Nanobody designs against a Pleurocapsales tyrosine-type recombinase/integrase

The binder covers a patch where a loop lies beside a short helix, on a tyrosine-type recombinase/integrase from Pleurocapsales (the sequence may be one domain of the protein). The binder is a nanobody, a single antibody domain with three binding loops, CDR1 to CDR3. Every structure and binding effect described here comes from computation, not measurement.

Target sequence: MKNRRRGQAAIWDNGTIKKIRAGLKSPCQRLIFEISLFTGERIGAITQLKVSDIYDEHGLVLETITFSASTRKATKHGSASTRQVPIHPDLLLHFERYSPPSHGFLFPSGSSSGHITPKAVDKYWRKILSDYGITGFSTHSSRRWVINSLRKTGISIVTIGELMGMSINTVRHYLDNDPTECARAIATLSV

Starting nanobody: DVQLVESGGGLVQAGGSLGLSCAASGTISSLYTVGWYRQAPGKQREMVATSVSASYIEYADSAKGRFTISRDNAKNTVYLQMNSLKPEDTAVYYCNYARGRYGGGKLEYWGQGTQVTVSS

Folding the sequences together gives this model.
């Protein structure tokens, strides 16, 4: 089953992110990617966003994105919880430039669910990556990227877990191995 | 309601440097794009520099390489460091906080301006 399981995501880097951005063709595709990049949320929750989750009644972008519990995957020990993510200023610009529907789903489609499906998103992501010869990426790759990017800036794994709506054990699953971290950490003790 | 107060303007010789600051009263979100604009006599107000974030900054061609915008969100203060000043930089400088709405509208605040005069 190795190499066919999608539970471990390839690590995004700035070069890969640039390639994906260059391959995205529509405003809808671009915004879905940027939400994934700046929140690390699952594509299933992103594709179910409503206009009212992002914009107020006057069209001003809200300060947080709310991912409702009903769109998020439940944990094995309880129901899914609502996640609120502060909007990054660069993501804010993408929302301000987007032309949303007047109401309803942020990303409507002719599908039976009424919104762009996670399968459709996965399909065009896989196509872009294939065109660049990149394999092993999944819809979880943004989550790994966000967690590791925050960790590299010194944010505690407790805070990362709170931001991501994850247990500390789940956060550890996504962390990259850094063999120099212990050496750097012990060096800070000498004042 | 937010009020913006610019300071640091004055008279400086060509080639000199000047630092502007803009203090915002009250609580204002870090999500506002901050900017410096200037207006010379008889001309329209023009953008000098804007900052969405520390990694997303835009400068006018006339300012690039000479001016640096920065912000301190903890102090609600925006700065413009101006180096290698030229007589053409003479203008009233205004700070701006802005957020867009979809459909093109804005929510924004302007300061009253500070005069910068560069003598030859």
């Amino acid at each position: 089953m190795k190499n066919r399981r999608r539970g471990q995501a390839a690590i995004w880097d700035n070069g890969t992110i640039k390639k994906i951005r260059a391959g995205l063709k529509s405003p809808c595709q671009r915004l879905i990617f940027e939400i994934s990049l700046f929140t690390g949320e699952r594509i299933g929750a992103i594709t179910q966003l409503k206009v009212s989750d992002i914009y107020d009644e006057h069209g001003l972008v809200l300060e947080t994105i709310t991912f409702s519990a009903s769109t998020r995957k439940a944990t094995k020990h309880g129901s899914a919880s609502t996640r609120q993510v502060p909007i990054h200023p660069d993501l804010l610009l993408h929302f301000e430039r987007y032309s949303p529907p007047s109401h309803g789903f942020l990303f409507p489609s002719g599908s039976s669910s009424g919104h762009i499906t996670p399968k459709a998103v996965d399909k065009y992501w896989r196509k872009i990556l294939s065109d660049y010869g990149i394999t092993g990426f999944s819809t979880h790759s943004s989550r790994r990227w966000v967690i590791n990017s925050l960790r590299k800036t010194g944010i505690s794994i407790v805070t990362i877990g709170e931001l991501m709506g994850m247990s500390i054990n789940t956060v550890r699953h996504y962390l990259d191995n850094d063999p120099t971290e212990c050496a750097r950490a012990i060096a800070t003790l000498s004042v | 309601d937010v009020q913006l107060v610019e300071s640091g303007g004055g008279l400086v010789q060509a080639g000199g440097s000047l630092g502007l600051s803009c203090a915002a009263s009250g609580t204002i979100s870090s999500l506002y794009t901050v900017g410096w604009y200037r207006q010379a006599p008889g001309k329209q107000r023009e953008m000098v520099a804007t900052s969405v974030s520390a990694s997303y900054i835009e400068y006018a061609d006339s300012a690039k390489g000479r001016f640096t915008i920065s912000r301190d969100n903890a102090k609600n203060t925006v700065y413009l460091q101006m180096n290698s000043l030229k007589p053409e930089d003479t203008a009233v400088y205004y700070c701006n906080y802005a957020r867009g709405r979809y459909g093109g509208g804005k929510l924004e605040y302007w300061g009253q301006g500070t005069q910068v005069t560069v003598s030859s």

Residues are numbered sequentially along each chain, not by an antibody scheme. The target's loop runs from Tyr55 to Glu63 and its helix from Pro89 to Glu96, with a second loop around Pro100. At the start, CDR1 meets Glu63 and the beginning of the helix, CDR2 lies on the helix, and CDR3 follows the first loop. Each design makes replacements in the running best, which is initially the starting nanobody.

1. In the presence of S55F+R99I, predicted binding to the target appears greatly diminished. The binder's Arg99, in CDR3, packs against the target's Leu60, hydrogen-bonds to the backbone of Val61 and forms a salt bridge with Glu63. Isoleucine has no side-chain group for either polar interaction. In CDR2, Ser55 only grazes the target's Asp90, and phenylalanine puts a large nonpolar ring near that acid. The variant has no reliable bound model, and either replacement could be responsible.

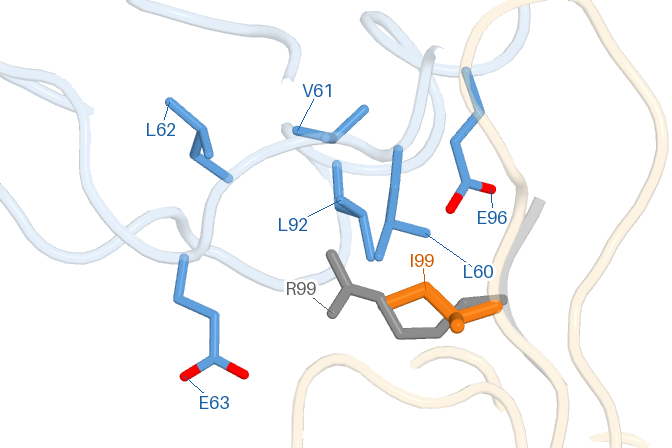
R99I laid onto the earlier pose near target Leu60, Val61 and Glu63, with the old side chain gray, the new one orange and the target's residues blue. Only one of the repeated predictions is pictured each time, with dashes for its possible hydrogen bonds; the text goes by what most predictions agree on, which may be fewer bonds.

2. Predicted binding strength for the S55D+R99Y variant seems far lower than for the running best. Again no convincing complex emerges. Aspartate at binder position 55 would bring a negative charge toward the target's Asp90. Tyrosine at 99 can donate a hydrogen bond, but its rigid, neutral ring is a poor copy of arginine's flexible, charged side chain. Both are plausible costs.

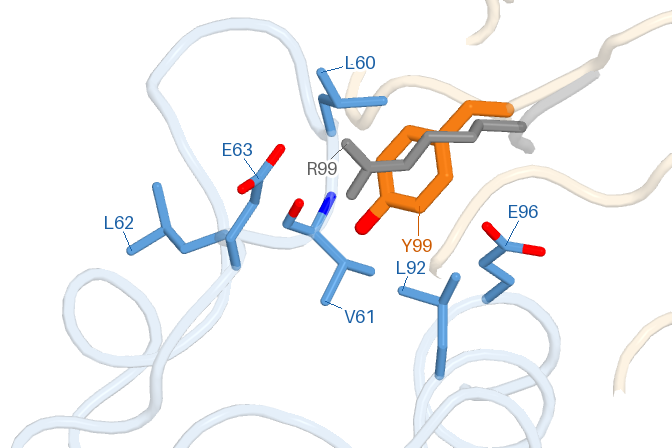
R99Y laid onto the earlier pose, with target Leu60, Val61 and Glu63.

3. According to the structural model, L31V+R99M sharply decreases binding to the target. The binder's Leu31, in CDR1, rests against the target's Glu63, Pro89 and Leu92, and the shorter valine may not reach them all. Methionine keeps much of the length of Arg99 but none of its hydrogen-bond donors. With no dependable placement for the variant, these remain inferences from the old contacts.

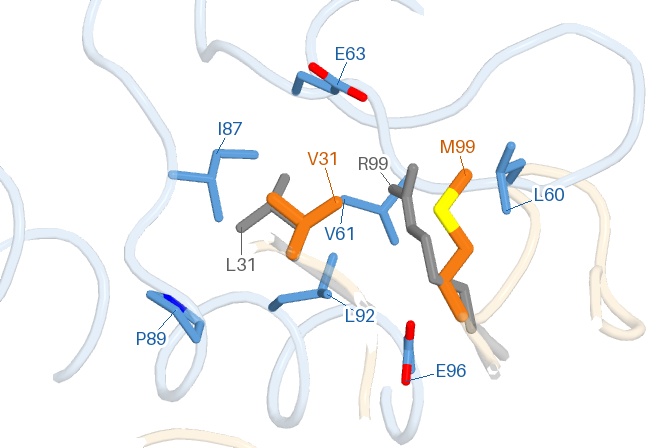
L31V+R99M laid onto the earlier pose, among target Leu60, Val61, Glu63, Pro89 and Leu92.

4. With S30R+G100L, the modelled hold of the binder on the target tightens greatly. In CDR1, Ser30 only brushes the target's Pro89, whereas the longer Arg30 reaches the backbone of Ile87 and hydrogen-bonds to it. In CDR3, Leu100 keeps the backbone hydrogen bond that glycine makes to the target's Glu96 and adds packing against that residue. Each replacement adds an interaction, so the credit cannot be divided. This design becomes the running best.

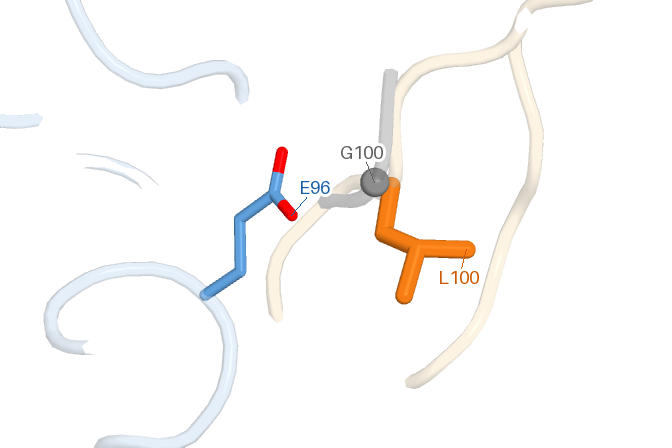
G100L beside target Glu96.

5. In the presence of S29R+S53D, computed binding appears much weaker. Both binder serines hydrogen-bond to target acids, Ser29 in CDR1 to Glu63 and Ser53 in CDR2 to Asp90. Aspartate at 53 would swap a donor for a repelling charge, while arginine at 29 has a suitable charge but may be too large. The model cannot settle on a bound arrangement, and the serines stay.

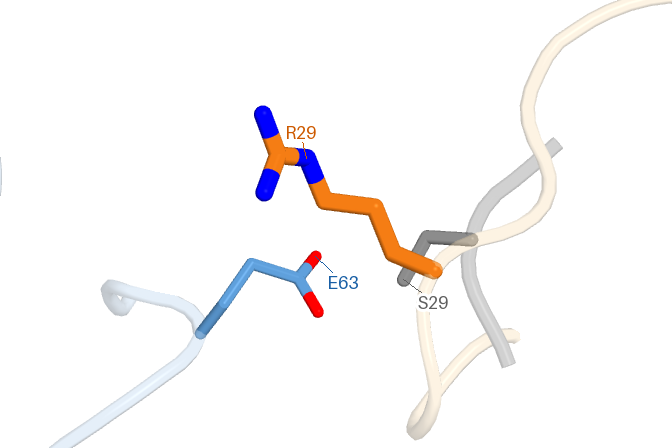
S29R laid onto the earlier pose, next to target Glu63.

6. Binding strength for the L31I+R101Y variant is predicted to fall far below that of the running best. Isoleucine is as hydrophobic as the binder's Leu31 but branches closer to the backbone, which may spoil the fit against the target's Glu63, Pro89 and Leu92. In CDR3, Arg101 lies against the target's Gly59, where a stiff ring may sit less easily. No trustworthy complex is available to separate these possibilities.

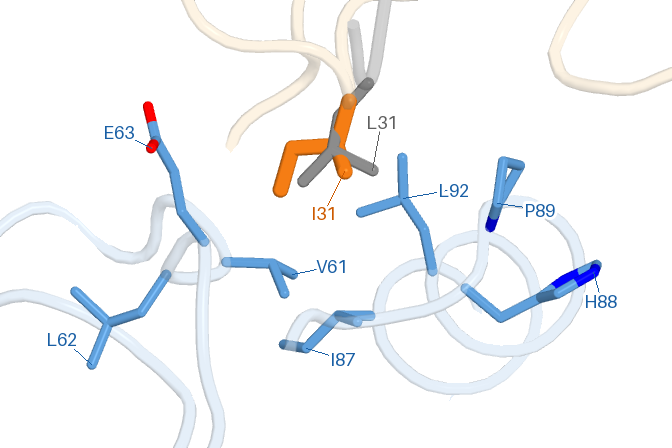
L31I with target Glu63, Ile87, Pro89 and Leu92.

7. According to the structural model, S29K strongly decreases binding to the target. A lysine near the target's Glu63 looks like an opportunity for a salt bridge, yet the variant has no credible docked position. This single replacement shows that changing the binder's Ser29 is enough to do the damage. The likely lesson is that a short hydrogen-bond donor fits here and a long one does not, even with a complementary charge.

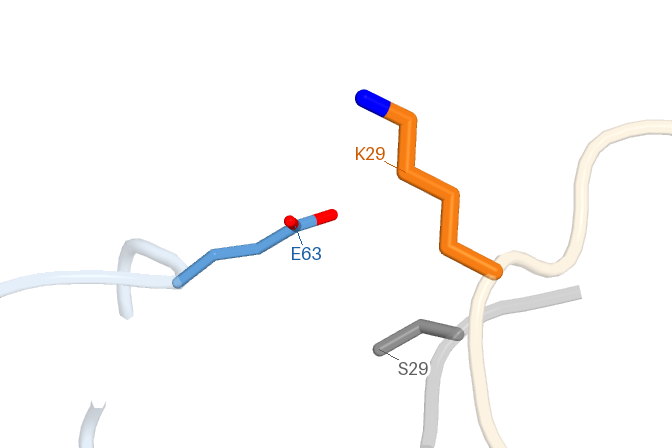
S29K beside target Glu63.

8. With Y102L, the predicted hold on the target tightens. The binder's Tyr102, in CDR3, packs against the target's Tyr55, Gly59, Ser99 and Pro100, and its backbone hydrogen-bonds to that of Gly59. Leucine keeps all of this except the contact with Ser99. The contacts alone do not explain the gain, though a compact nonpolar side chain may settle better between the two target loops. Leu102 joins the running best.

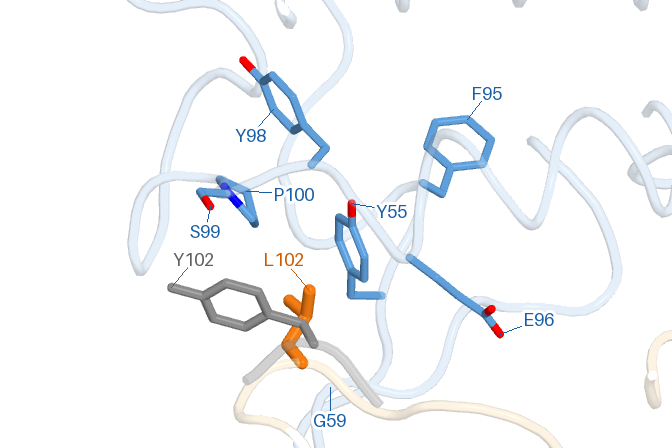
Y102L among target Tyr55, Gly59, Ser99 and Pro100.

9. In the presence of V52Y, modelled binding appears essentially unaffected. The binder's Val52, in CDR2, packs against the target's Pro89 and Leu93. Tyrosine keeps only Leu93, while the neighboring Ser53 picks up Pro89. Elsewhere, the binder's Tyr56 stops packing on Asp90, Leu100 loses its hydrogen bond to Glu96, and Leu107 leaves Leu60. The ring seems to be accommodated without benefit, so Val52 stays.

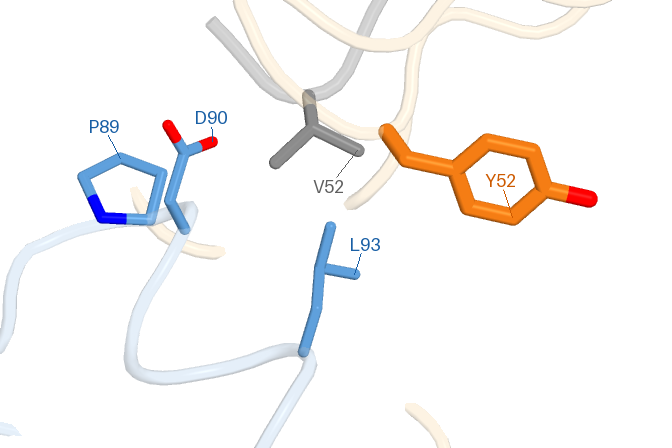
V52Y against target Pro89, Asp90 and Leu93.

10. Computed binding strength for the R30M+R101L variant seems lower than for the running best. The binder's Arg30 here hydrogen-bonds to the target backbone at both Glu63 and Ile87. Methionine can do neither and merely skims Pro89. At binder position 101, leucine retains arginine's packing on the target's Leu60 but loses Gly59. The missing hydrogen bonds are a plausible cause, although the two replacements are not tested apart.

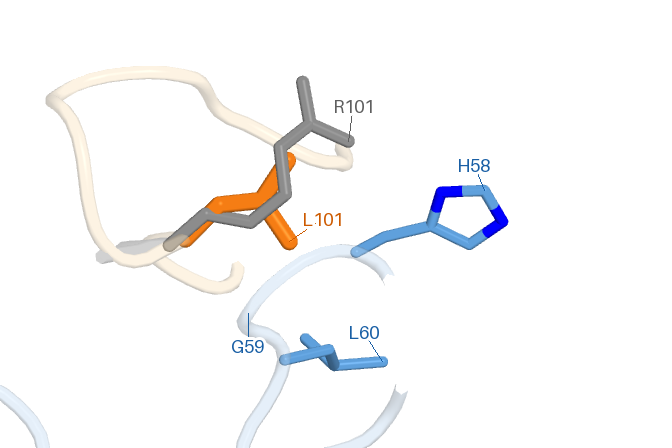
R101L beside target His58, Gly59 and Leu60.

11. According to the structural model, S29H greatly decreases binding to the target. Locally, histidine keeps the serine's hydrogen bond to the target's Glu63 and adds packing against it. However, the binder's Arg99 loses its salt bridge to the same glutamate. The ring may crowd an acid that several binder residues share. Together with the lysine and arginine variants, this suggests that position 29 needs to stay small.

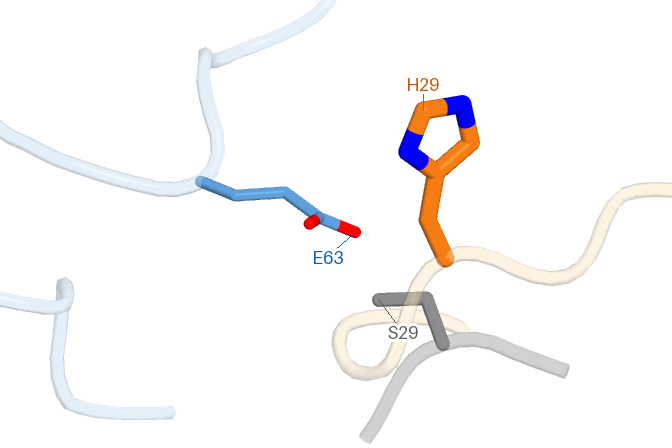
S29H next to target Glu63.

12. With L31R+R99Y, the hold of the binder is expected to loosen severely. Arginine puts a charge where the binder's Leu31 meets the target's nonpolar Pro89 and Leu92. Tyrosine again removes the charge that Arg99 offers to Glu63. No reliable complex results, and since Tyr99 also features in design 2, Arg31 cannot be blamed alone.

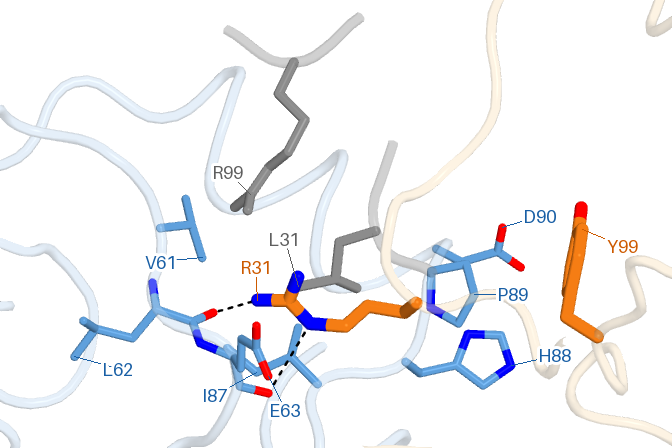
L31R+R99Y with target Val61, Glu63, Ile87 and Pro89.

13. In the presence of S53W, predicted binding appears diminished. The binder's Ser53 hydrogen-bonds to the target's Asp90, whereas tryptophan packs against Val61, Leu62, Glu63, Ile87 and Leu92, with the whole nanobody positioned differently. These new contacts therefore belong to another binding arrangement and are not additions to the existing one. The large ring probably cannot fit where serine sits.

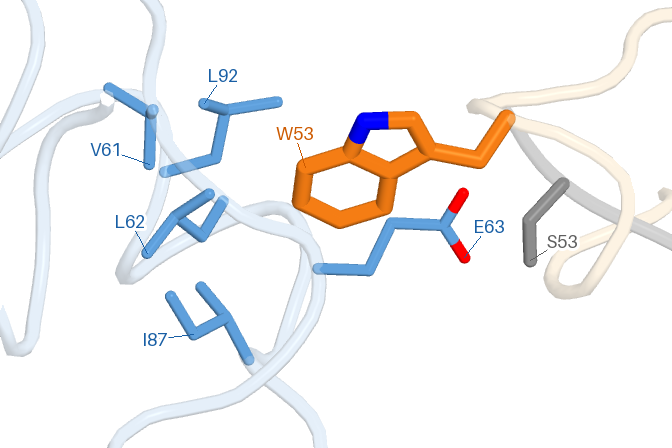
S53W with the old binder laid onto the new pose, near target Val61, Leu62, Glu63, Ile87 and Leu92.

14. Predicted binding strength for the L102E variant seems far lower than for the running best. The binder's Leu102 lies against the target's Tyr55, Gly59 and Pro100, and with glutamate there the model finds no convincing way to bind. Burying a carboxylate against this largely nonpolar surface would strip away its water with little in return, a likely reason for the loss.

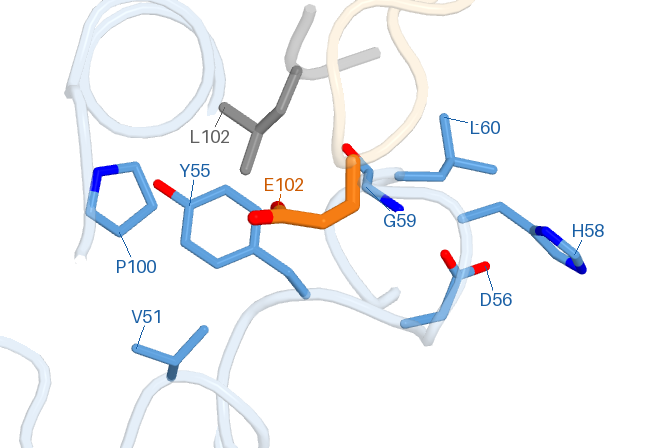
L102E laid onto the earlier pose, among target Val51, Tyr55, Gly59 and Pro100.

15. According to the structural model, T33I+S55N increases binding to the target. In CDR1, Thr33 has no steady contact, and isoleucine only just reaches the target's Leu92. In CDR2, Ser55 by now hydrogen-bonds to the target's Asp90, and asparagine keeps that bond while adding packing. The interface also shifts: the binder's Leu31 gains Ile87, Val52 trades Pro89 for Leu92, and Ser53 gains Pro89. Arg99 loses its salt bridge to Glu63, and Leu100 its hydrogen bond to Glu96. Closer packing around the helix may outweigh those losses, but neither replacement can be singled out. Both enter the running best.

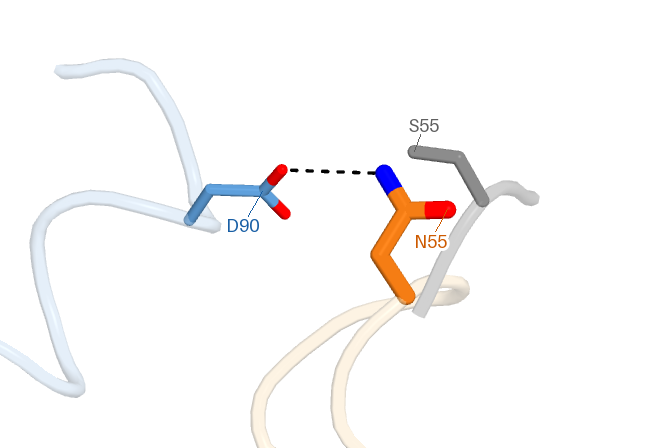
S55N beside target Asp90.

16. With V52P+L102I, the computed hold on the target loosens greatly. Proline at binder position 52 keeps the target's Leu93 but loses Leu92, and it may constrain the CDR2 backbone. Isoleucine at 102 keeps Tyr55, Gly59 and Pro100 but trades the target's Val51 and Ser102 for Glu96. The binder's Leu31 also leaves Ile87, Asn55 stops packing on Asp90, and Leu100 loses a backbone hydrogen bond to Val61. Arg99 regains its salt bridge, which evidently does not make up for the poorer fit.

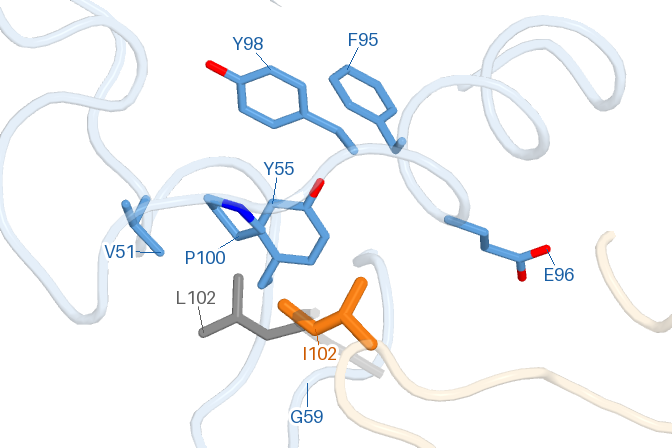
L102I among target Val51, Tyr55, Gly59, Glu96 and Pro100.

17. In the presence of Y56L+R99Q, predicted binding appears about the same. In CDR2, leucine packs against the target's Asp90 and Leu93, just as Tyr56 does. Glutamine reproduces the packing of Arg99 on Leu60 and its hydrogen bond to the Val61 backbone. The binder's Leu100 gains Leu92, while Asn55 loses its packing on Asp90. This suggests that position 99 can do without a charge in this background, given a flexible hydrogen-bond donor, which isoleucine, methionine and tyrosine are not. The running best is retained.

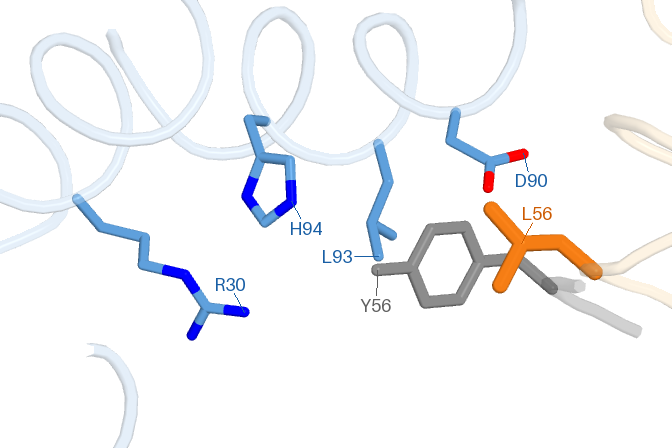
Y56L with target Asp90, Leu93 and His94.

The best overall is design 15, which carries S30R+T33I+S55N+G100L+Y102L. Its modelled interface is confident, and it is predicted to bind far better than the starting nanobody.

Final nanobody: DVQLVESGGGLVQAGGSLGLSCAASGTISRLYIVGWYRQAPGKQREMVATSVSANYIEYADSAKGRFTISRDNAKNTVYLQMNSLKPEDTAVYYCNYARLRLGGGKLEYWGQGTQVTVSS

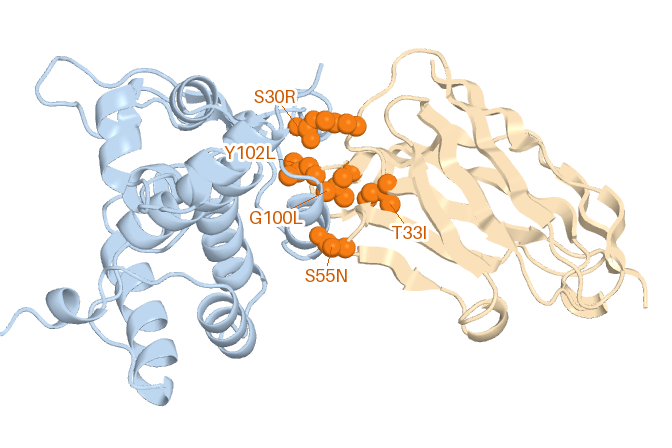
The whole final complex, with the target pale blue, the binder pale orange and the side chains that differ from the start as orange spheres.

The predictions favor a binder that grips both the target's loop and its helix. In CDR1, they favor a small serine at 29 for Glu63, an arginine at 30 that pairs with that acid and reaches the backbone of Ile87, and a leucine at 31 against Ile87, Pro89 and Leu92. In CDR2, they favor small neutral donors at 53 and 55 for Asp90, and nonpolar surface at 52 and 56 against Leu93. Ile33, which lightly touches Leu92, is supported only together with Asn55.

In CDR3, the favored pattern is a flexible donor at 99 for the Val61 backbone, leucine at 100 against the target's Val61, Phe95 and Glu96, and leucine at 102 against its Val51, Tyr55 and Pro100. Backbone hydrogen bonds from these two leucines to Val61 and Gly59 secure the loop. The binder's Arg101 and Leu107 cover Leu60, and its Lys106 forms a salt bridge with Glu96.

The clearest things to avoid, each shown by a single replacement, are a larger side chain at 29, tryptophan at 53 and an acid at 102. On the weaker evidence of paired replacements, the predictions also disfavor changing Leu31, proline at 52, acids facing Asp90, and nonpolar or aromatic residues at 99.